Researcher: How does a nanobody grip a site where greasy side chains lie among acids and lysines, so that covering one means accommodating the others? The target is an SDR family NAD(P)-dependent oxidoreductase from Symbiochloris irregularis.

Target: MKAAQFQPSDKHVVITGGASGIGLEICRSLAARGVASIAILDISLEALAAGEASLKGAGPIIRTFRADVTSEAEAVQAAHKQAGRLDIVFANAGIGPLGFMKDKDPTFYKKLMDVNYLGVVHTFKAALPIMLKQRSGHLVATNSVSGYAGAPGLSAYSASKYATRGLVESLRLELIGTGVHLHTTAPNFTATPMMAGAQQGLV

Starting nanobody: EVKLVESGGGLVQPGGSLRLSCAASGSISNLLWVGWYRQTPGKQRDLVADINTRGTANYGDSVKGRFTISRDNTKNTVYLQMNSLKPEDTAVYYCYGFSASVREYWGQGTQVTVSS

Predicted starting complex, target first:
């Protein structure tokens, strides 16, 4: 049975790191697709204000929440409470700088893992109980793109990306039959390819 | 962009105290961690202390109990109170920040010298 065709006009989206860079580009793409609302989570109040202003009049209701990417549960719950539903959650982590292991203190590795990997875990842990109760939703990890994997200077970044891939592979199997779908996508995301994949159960 | 500028370094006798300050040109509230590293000639920079957005501090083993880190987001400043200073604490102290976009920011450093 083919699932009902995705109708973006009634979808409520949450995106972490959505106020700048790749996250803001995802917001623009979602607005162009006509989603009902976008809750933008970011730590920078200045970036949130600028991002909201740049999306003014684009169609969706735009809401902003200041959130530390390492502890976002409260902001996800607040976004859900305001919208009444949680249809799509993007766990959008930052791009890490290059650095050779010999030049980096071990705390750099821990911090990068806390942001890129545990940031995804926190976001998904906040969203998942809501989506399981709904028996519907899409979890998207948008930090899995890298033309840098396996290159010199990427050991911390690659480790965090491989950890996220492990999480996604296992969690996708746990979600079979729940109505909740888990995706990874490139930063050049469009709603159509991701939504079509979600409807077909793309792995 | 965030620029970090240290102050408060100088010469102090063993057992003395210093307070380092680090002023930021951008909002430090946008940094997930702010803190201090130090470096002696010929060695890598070592973590002295950092503090996250929730006020949880982490200290290097050699400074626990003697140093206290704090951040004041309204003044865009991070502080390091250094008590019971030892000659081994002699180093250049660098303010540092770590952003949600996984960028590191470093100050230019301030010299702390502990000697008789």
């Amino acid at each position: 049975m083919k699932a009902a065709q995705f109708q973006p006009s009634d979808k409520h989206v949450v995106i972490t790191g959505g106020a700048s860079g790749i996250g803001l580009e995802i917001c623009r793409s979602l607005a162009a697709r006509g989603v009902a609302s976008i809750a933008i989570l970011d730590i920078s109040l200045e970036a949130l204000a600028a991002g909201e202003a740049s999306l003014k009049g684009a169609g969706p209701i735009i809401r902003t929440f200041r959130a530390d990417v390492t502890s976002e549960a409260e902001a996800v719950q607040a976004a859900h409470k305001q919208a009444g539903r949680l249809d799509i959650v993007f766990a959008n982590a930052g791009i890490g700088p290059l650095g050779f292991m010999k030049d980096k203190d071990p705390t750099f590795y821990k911090k990068l893992m806390d942001v890129n990997y545990l940031g995804v875990v926190h976001t998904f842990k906040a969203a998942l109980p809501i989506m399981l109760k709904q028996r519907s939703g899409h979890l998207v990890a948008t930090n899995s793109v890298s033309g840098y994997a396996g290159a010199p200077g990427l050991s911390a970044y690659s480790a965090s990306k491989y950890a996220t891939r492990g999480l996604v592979e296992s969690l996708r199997l746990e979600l079979i039959g729940t109505g909740v779908h888990l995706h990874t996508t490139a930063p050049n995301f469009t709603a159509t390819p991701m939504m079509a994949g979600a409807q077909q159960g793309l792995v | 962009e965030v620029k970090l500028v240290e102050s408060g370094g100088g010469l102090v006798q063993p057992g003395g105290s210093l307070r380092l300050s680090c002023a930021a040109s951008g909002s430090i509230s946008n940094l997930l961690w702010v803190g201090w590293y130090r470096q002696t000639p010929g060695k890598q920079r070592d973590l002295v202390a950092d503090i996250n957005t929730r006020g949880t501090a982490n200290y290097g083993d050699s400074v626990k109990g003697r140093f206290t880190i704090s951040r004041d987001n309204t003044k865009n400043t991070v502080y390091l109170q250094m008590n019971s200073l030892k000659p081994e604490d002699t180093a250049v102290y660098y303010c540092y920040g770590f952003s949600a976009s996984v960028r590191e920011y470093w100050g230019q450093g301030t010299q702390v010298t502990v000697s008789s």

Modeller: Every structure and binding outcome here is computed, with nothing measured. Numbering runs sequentially along each chain, without an antibody scheme.

Researcher: After L32Y, T53S and F98L, does the binder bind more or less avidly?

Modeller: Apparently neither; predicted binding is about unchanged, so the parent sequence stays. In CDR1, L32 meets only target D68, while tyrosine also reaches I43, T70, I95 and V115. CDR2's S53 keeps the hydrogen bond to D68 but loses threonine's packing. CDR3's L98 trades target F108 for I95 and P97. Gains and losses may cancel.

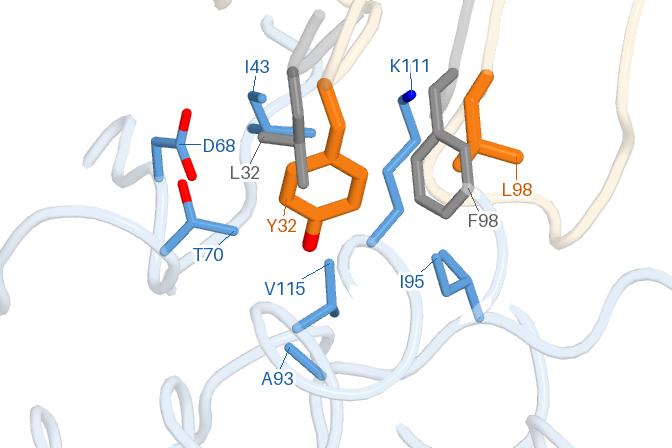
L32Y and F98L near target I43, D68, I95 and K111, with old side chains gray, new ones orange and target residues blue. Only one of the repeated predictions is pictured each time, with dashes for its possible hydrogen bonds; the discussion ignores those that don't recur across predictions.

Researcher: Is the candidate with L32Y, D50K and R103N an improvement?

Modeller: No, it is a large predicted step backward, with no reliable pose. Binder R103 had no steady contact, but D50 formed a salt bridge with target K111. Lysine there would plausibly turn attraction into repulsion.

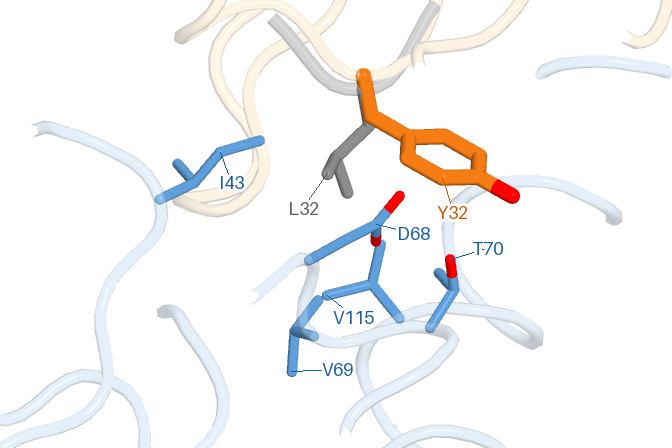
L32Y laid onto the earlier pose, near target I43, D68 and V115.

Researcher: Are T53S, A100S and V102L likely to hurt the interaction?

Modeller: Yes, badly: the prediction finds no convincing placement. Binder T53 bonded to target D68, A100 grazed I43, and V102 rested against G96, P97, L112 and V115. Leucine may crowd that patch, though the mutations cannot be separated.

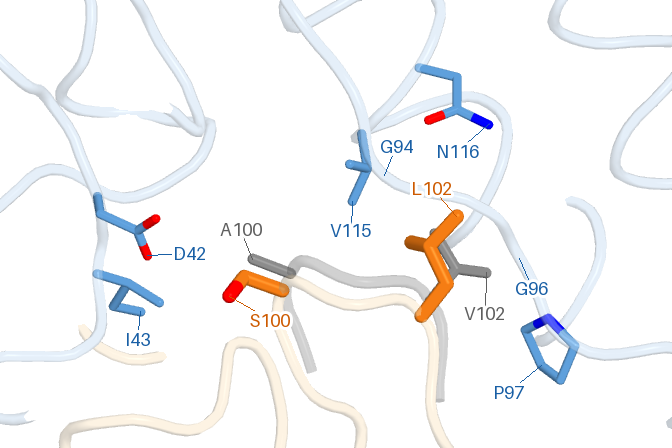
V102L and A100S near target I43, G96, P97 and V115.

Researcher: Do L32Y, F98L and V102G reduce affinity?

Modeller: No, they raise predicted affinity, and this becomes the parent sequence. Y32 again spreads from target D68 across the hydrophobic patch, L98 lies against I95 and K111, and G102 only brushes I95, G96 and P97. The first candidate shared Y32 and L98 without gaining, so shedding valine may let the loop settle, although that candidate also carried T53S.

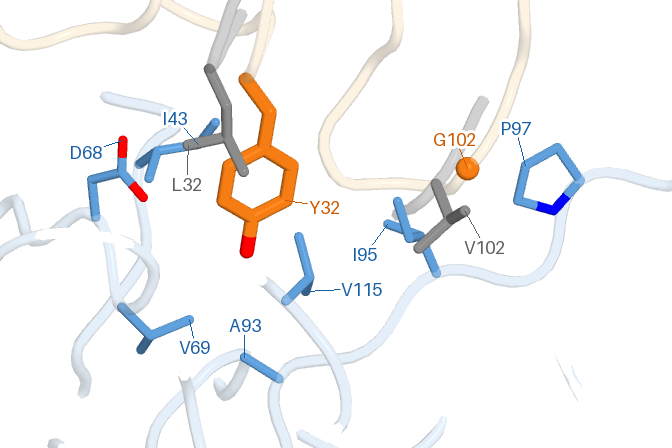
L32Y and V102G near target I43, D68, I95 and P97.

Researcher: Were the binder to carry D50L, Y96G and A100S, how would it fare?

Modeller: Likely far worse, with no dependable pose. Binder Y96 only skimmed target K111, and A100 leaned on I43. Leucine cannot replace D50's salt bridge, which again points to K111 needing an acidic partner.

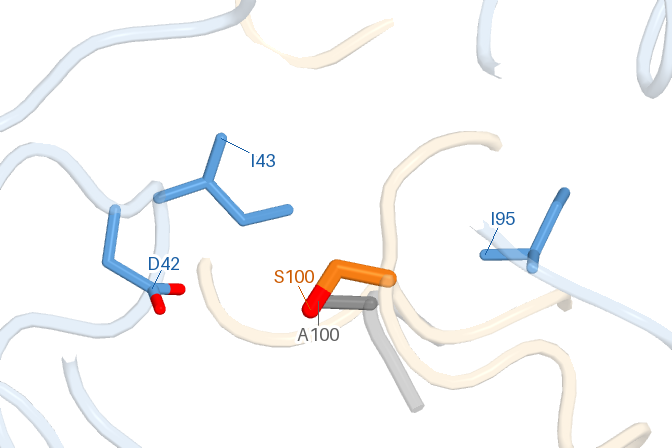
A100S laid onto the earlier pose, near target D42, I43 and I95.

Researcher: After L31F, T53S and A100S, is binding more or less avid?

Modeller: More avid, the predictions suggest, and all three are carried forward. F31 grazes target I43 as leucine did, S53 retains the D68 hydrogen bond, and S100 sits lightly by I43, S44, G94 and I95. Binder N30 gains I43 but loses its bond to E46. These contacts don't explain the gain.

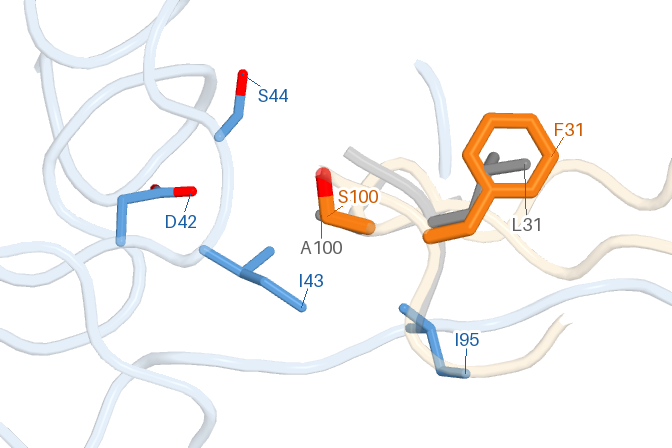
A100S and L31F near target D42, I43, S44 and I95.

Researcher: Do Y32L, L98F and G102L improve on that parent sequence?

Modeller: No, they are a big predicted setback. L32 keeps only target I43 from tyrosine's broad footprint. F98 trades I95 for P97 and L112, and L102 presses on G94, G96 and V115. The added CDR3 bulk apparently cannot compensate.

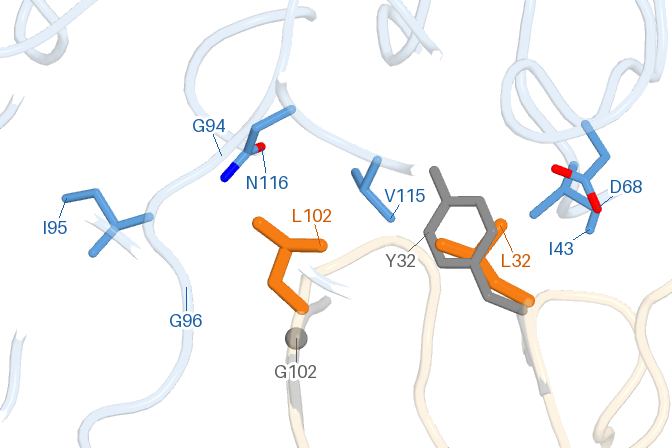
Y32L and G102L near target I43, D68, G96 and V115.

Researcher: Would Y32L, L98F and S100A harm the interaction?

Modeller: Yes, the predicted harm is large. L32 again holds only target I43, although F98 adds F108 and A100 remains peripheral. Binder Q44 also loses its bond to target K102's backbone. Since G102 is kept, crowding there cannot explain this loss.

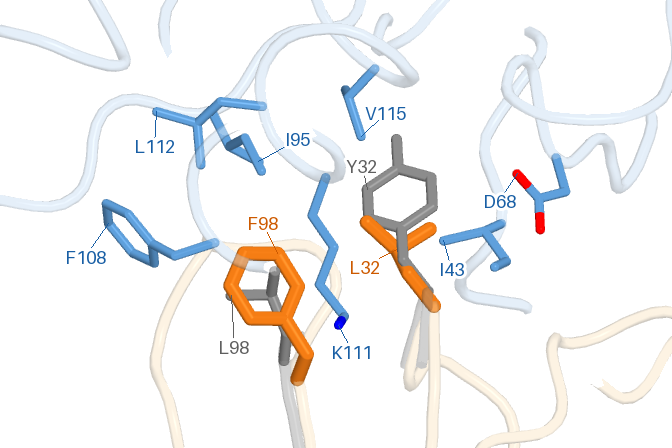
Y32L and L98F near target I43, I95, F108 and K111.

Researcher: Do S29L, Y32V and G102L lower affinity?

Modeller: Yes, predicted affinity falls steeply and no trustworthy pose emerges. Binder S29 bonded to target R66 through its backbone, which leucine could still do. Likelier causes are valine's short reach compared with tyrosine and leucine's bulk beside target P97.

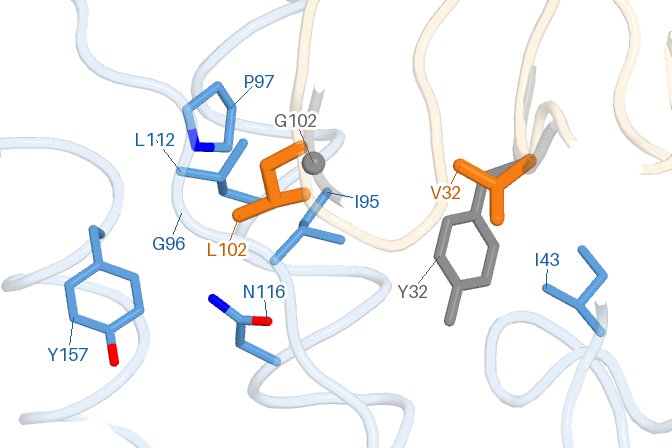
Y32V and G102L laid onto the earlier pose, near target I43, I95 and P97.

Researcher: How would a binder with F31L, Y32L and A57I fare?

Modeller: Likely much worse than the parent sequence. Binder position 31 still grazes target I43, and 57 makes no steady contact either way. L32 keeps I43 and I95 but gives up D68, T70 and V115. With CDR3 unmutated, the missing tyrosine is the leading suspect.

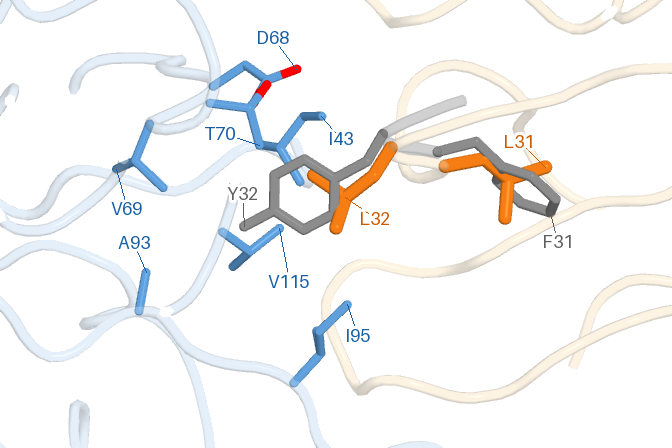
Y32L and F31L near target I43, D68, T70 and I95.

Researcher: After F31L, S53R and S100F, does it bind more or less avidly?

Modeller: Far less avidly, it seems, with no credible modelled pose. Binder F31 and S100 only brushed the area around target I43, while S53 bonded to D68. Arginine could pair with that acid, but it and phenylalanine may be too large for places that held serines.

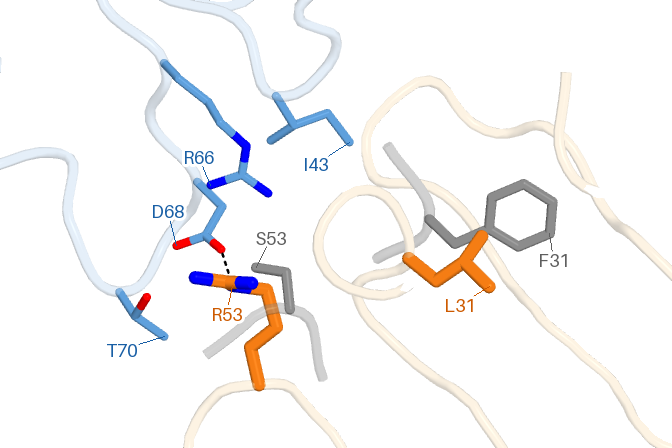
S53R and F31L near target I43, R66, D68 and T70.

Researcher: Is the candidate with V34F, N52Q and T56S an improvement?

Modeller: Yes, a predicted improvement, and it becomes the parent sequence. Binder N52 merely skimmed target T70, whereas the longer glutamine hydrogen-bonds to it. Positions 34 and 56 make no steady contact before or after. Binder S27 also gains a bond to target E46, and S29 one to L45's backbone, so Q52 cannot take sole credit.

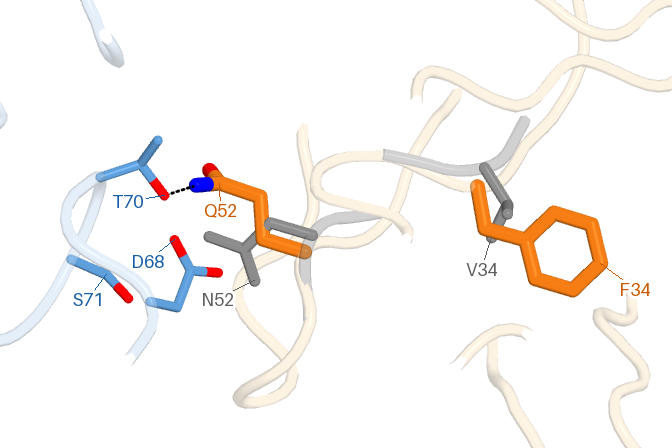
N52Q and V34F with target D68, T70 and S71.

Researcher: Are W33N, L98Y and E104W likely to hurt?

Modeller: Yes, severely; the predicted complex has no settled arrangement. Binder W33 covered target T70, K111, D114 and V115, L98 met I95 and K111, and E104 paired with target K104. Losing both a broad ring and a salt bridge could explain it.

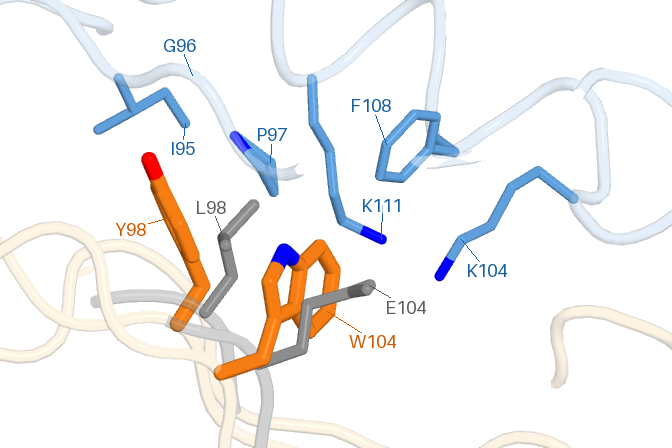
E104W and L98Y laid onto the earlier pose, near target I95, K104, F108 and K111.

Researcher: Do Y32L, Q52N and L98F reduce affinity?

Modeller: Yes, sharply in the predictions. L32 retreats to target I43, and N52 loses the T70 bond. F98 adds P97 and L112, but once more its extra packing accompanies a poorer design.

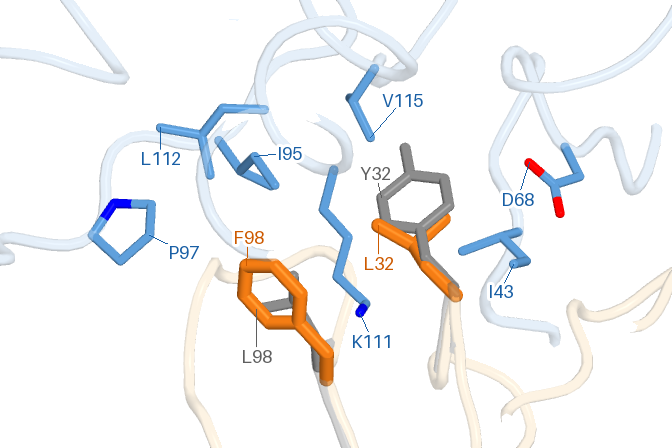
Y32L and L98F near target I43, D68, I95 and K111.

Researcher: Were it to carry F31M, W33D and R54N, how would it compare?

Modeller: Likely far worse. M31 still grazes target I43. D33 gains a salt bridge to K111 but abandons T70, D114 and V115, while N54 loses arginine's bridges to E72 and E74. The new charge pair seems a poor exchange.

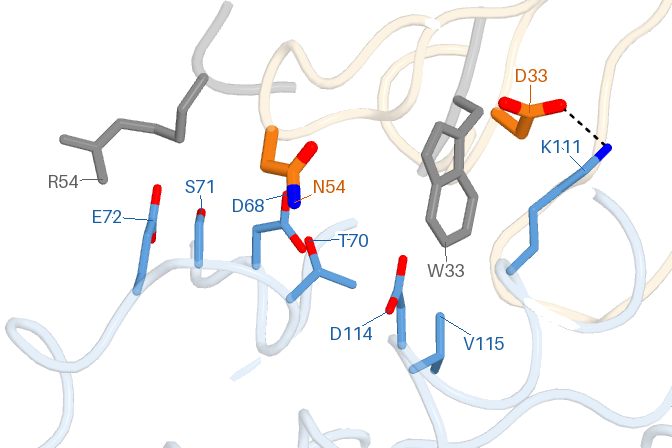
W33D and R54N near target T70, E72, K111 and D114.

Researcher: Which design is best overall, and what does this target want?

Modeller: The candidate that added V34F, N52Q and T56S, which is predicted to bind far better than the start, with a confident interface. It also carries L31F, L32Y, T53S, F98L, A100S and V102G.

Final nanobody: EVKLVESGGGLVQPGGSLRLSCAASGSISNFYWFGWYRQTPGKQRDLVADIQSRGSANYGDSVKGRFTISRDNTKNTVYLQMNSLKPEDTAVYYCYGLSSSGREYWGQGTQVTVSS

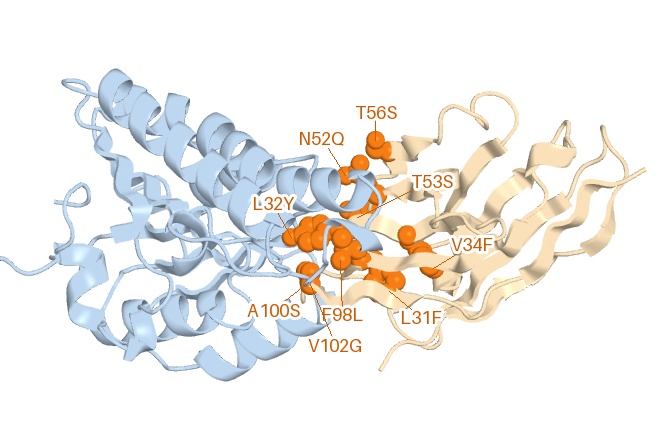
The final complex, target pale blue and binder pale orange, with side chains that differ from the start as orange spheres.

Modeller: The predictions favor broad aromatics in CDR1: Y32 spanning target I43, D68 and I95, and W33 over K111 and V115. They favor complementary charges around these, with binder D50 facing target K111, R54 facing E72 and E74, and E104 facing K104. Binder Q52 and S53 supply hydrogen bonds to target T70 and D68, and CDR3 does best with modest side chains at L98, S100 and G102.

They disfavor shrinking those aromatics, removing those charges, or adding bulk at binder 53, 100 and 102. Since every mutation came with others, each single-position preference remains an inference.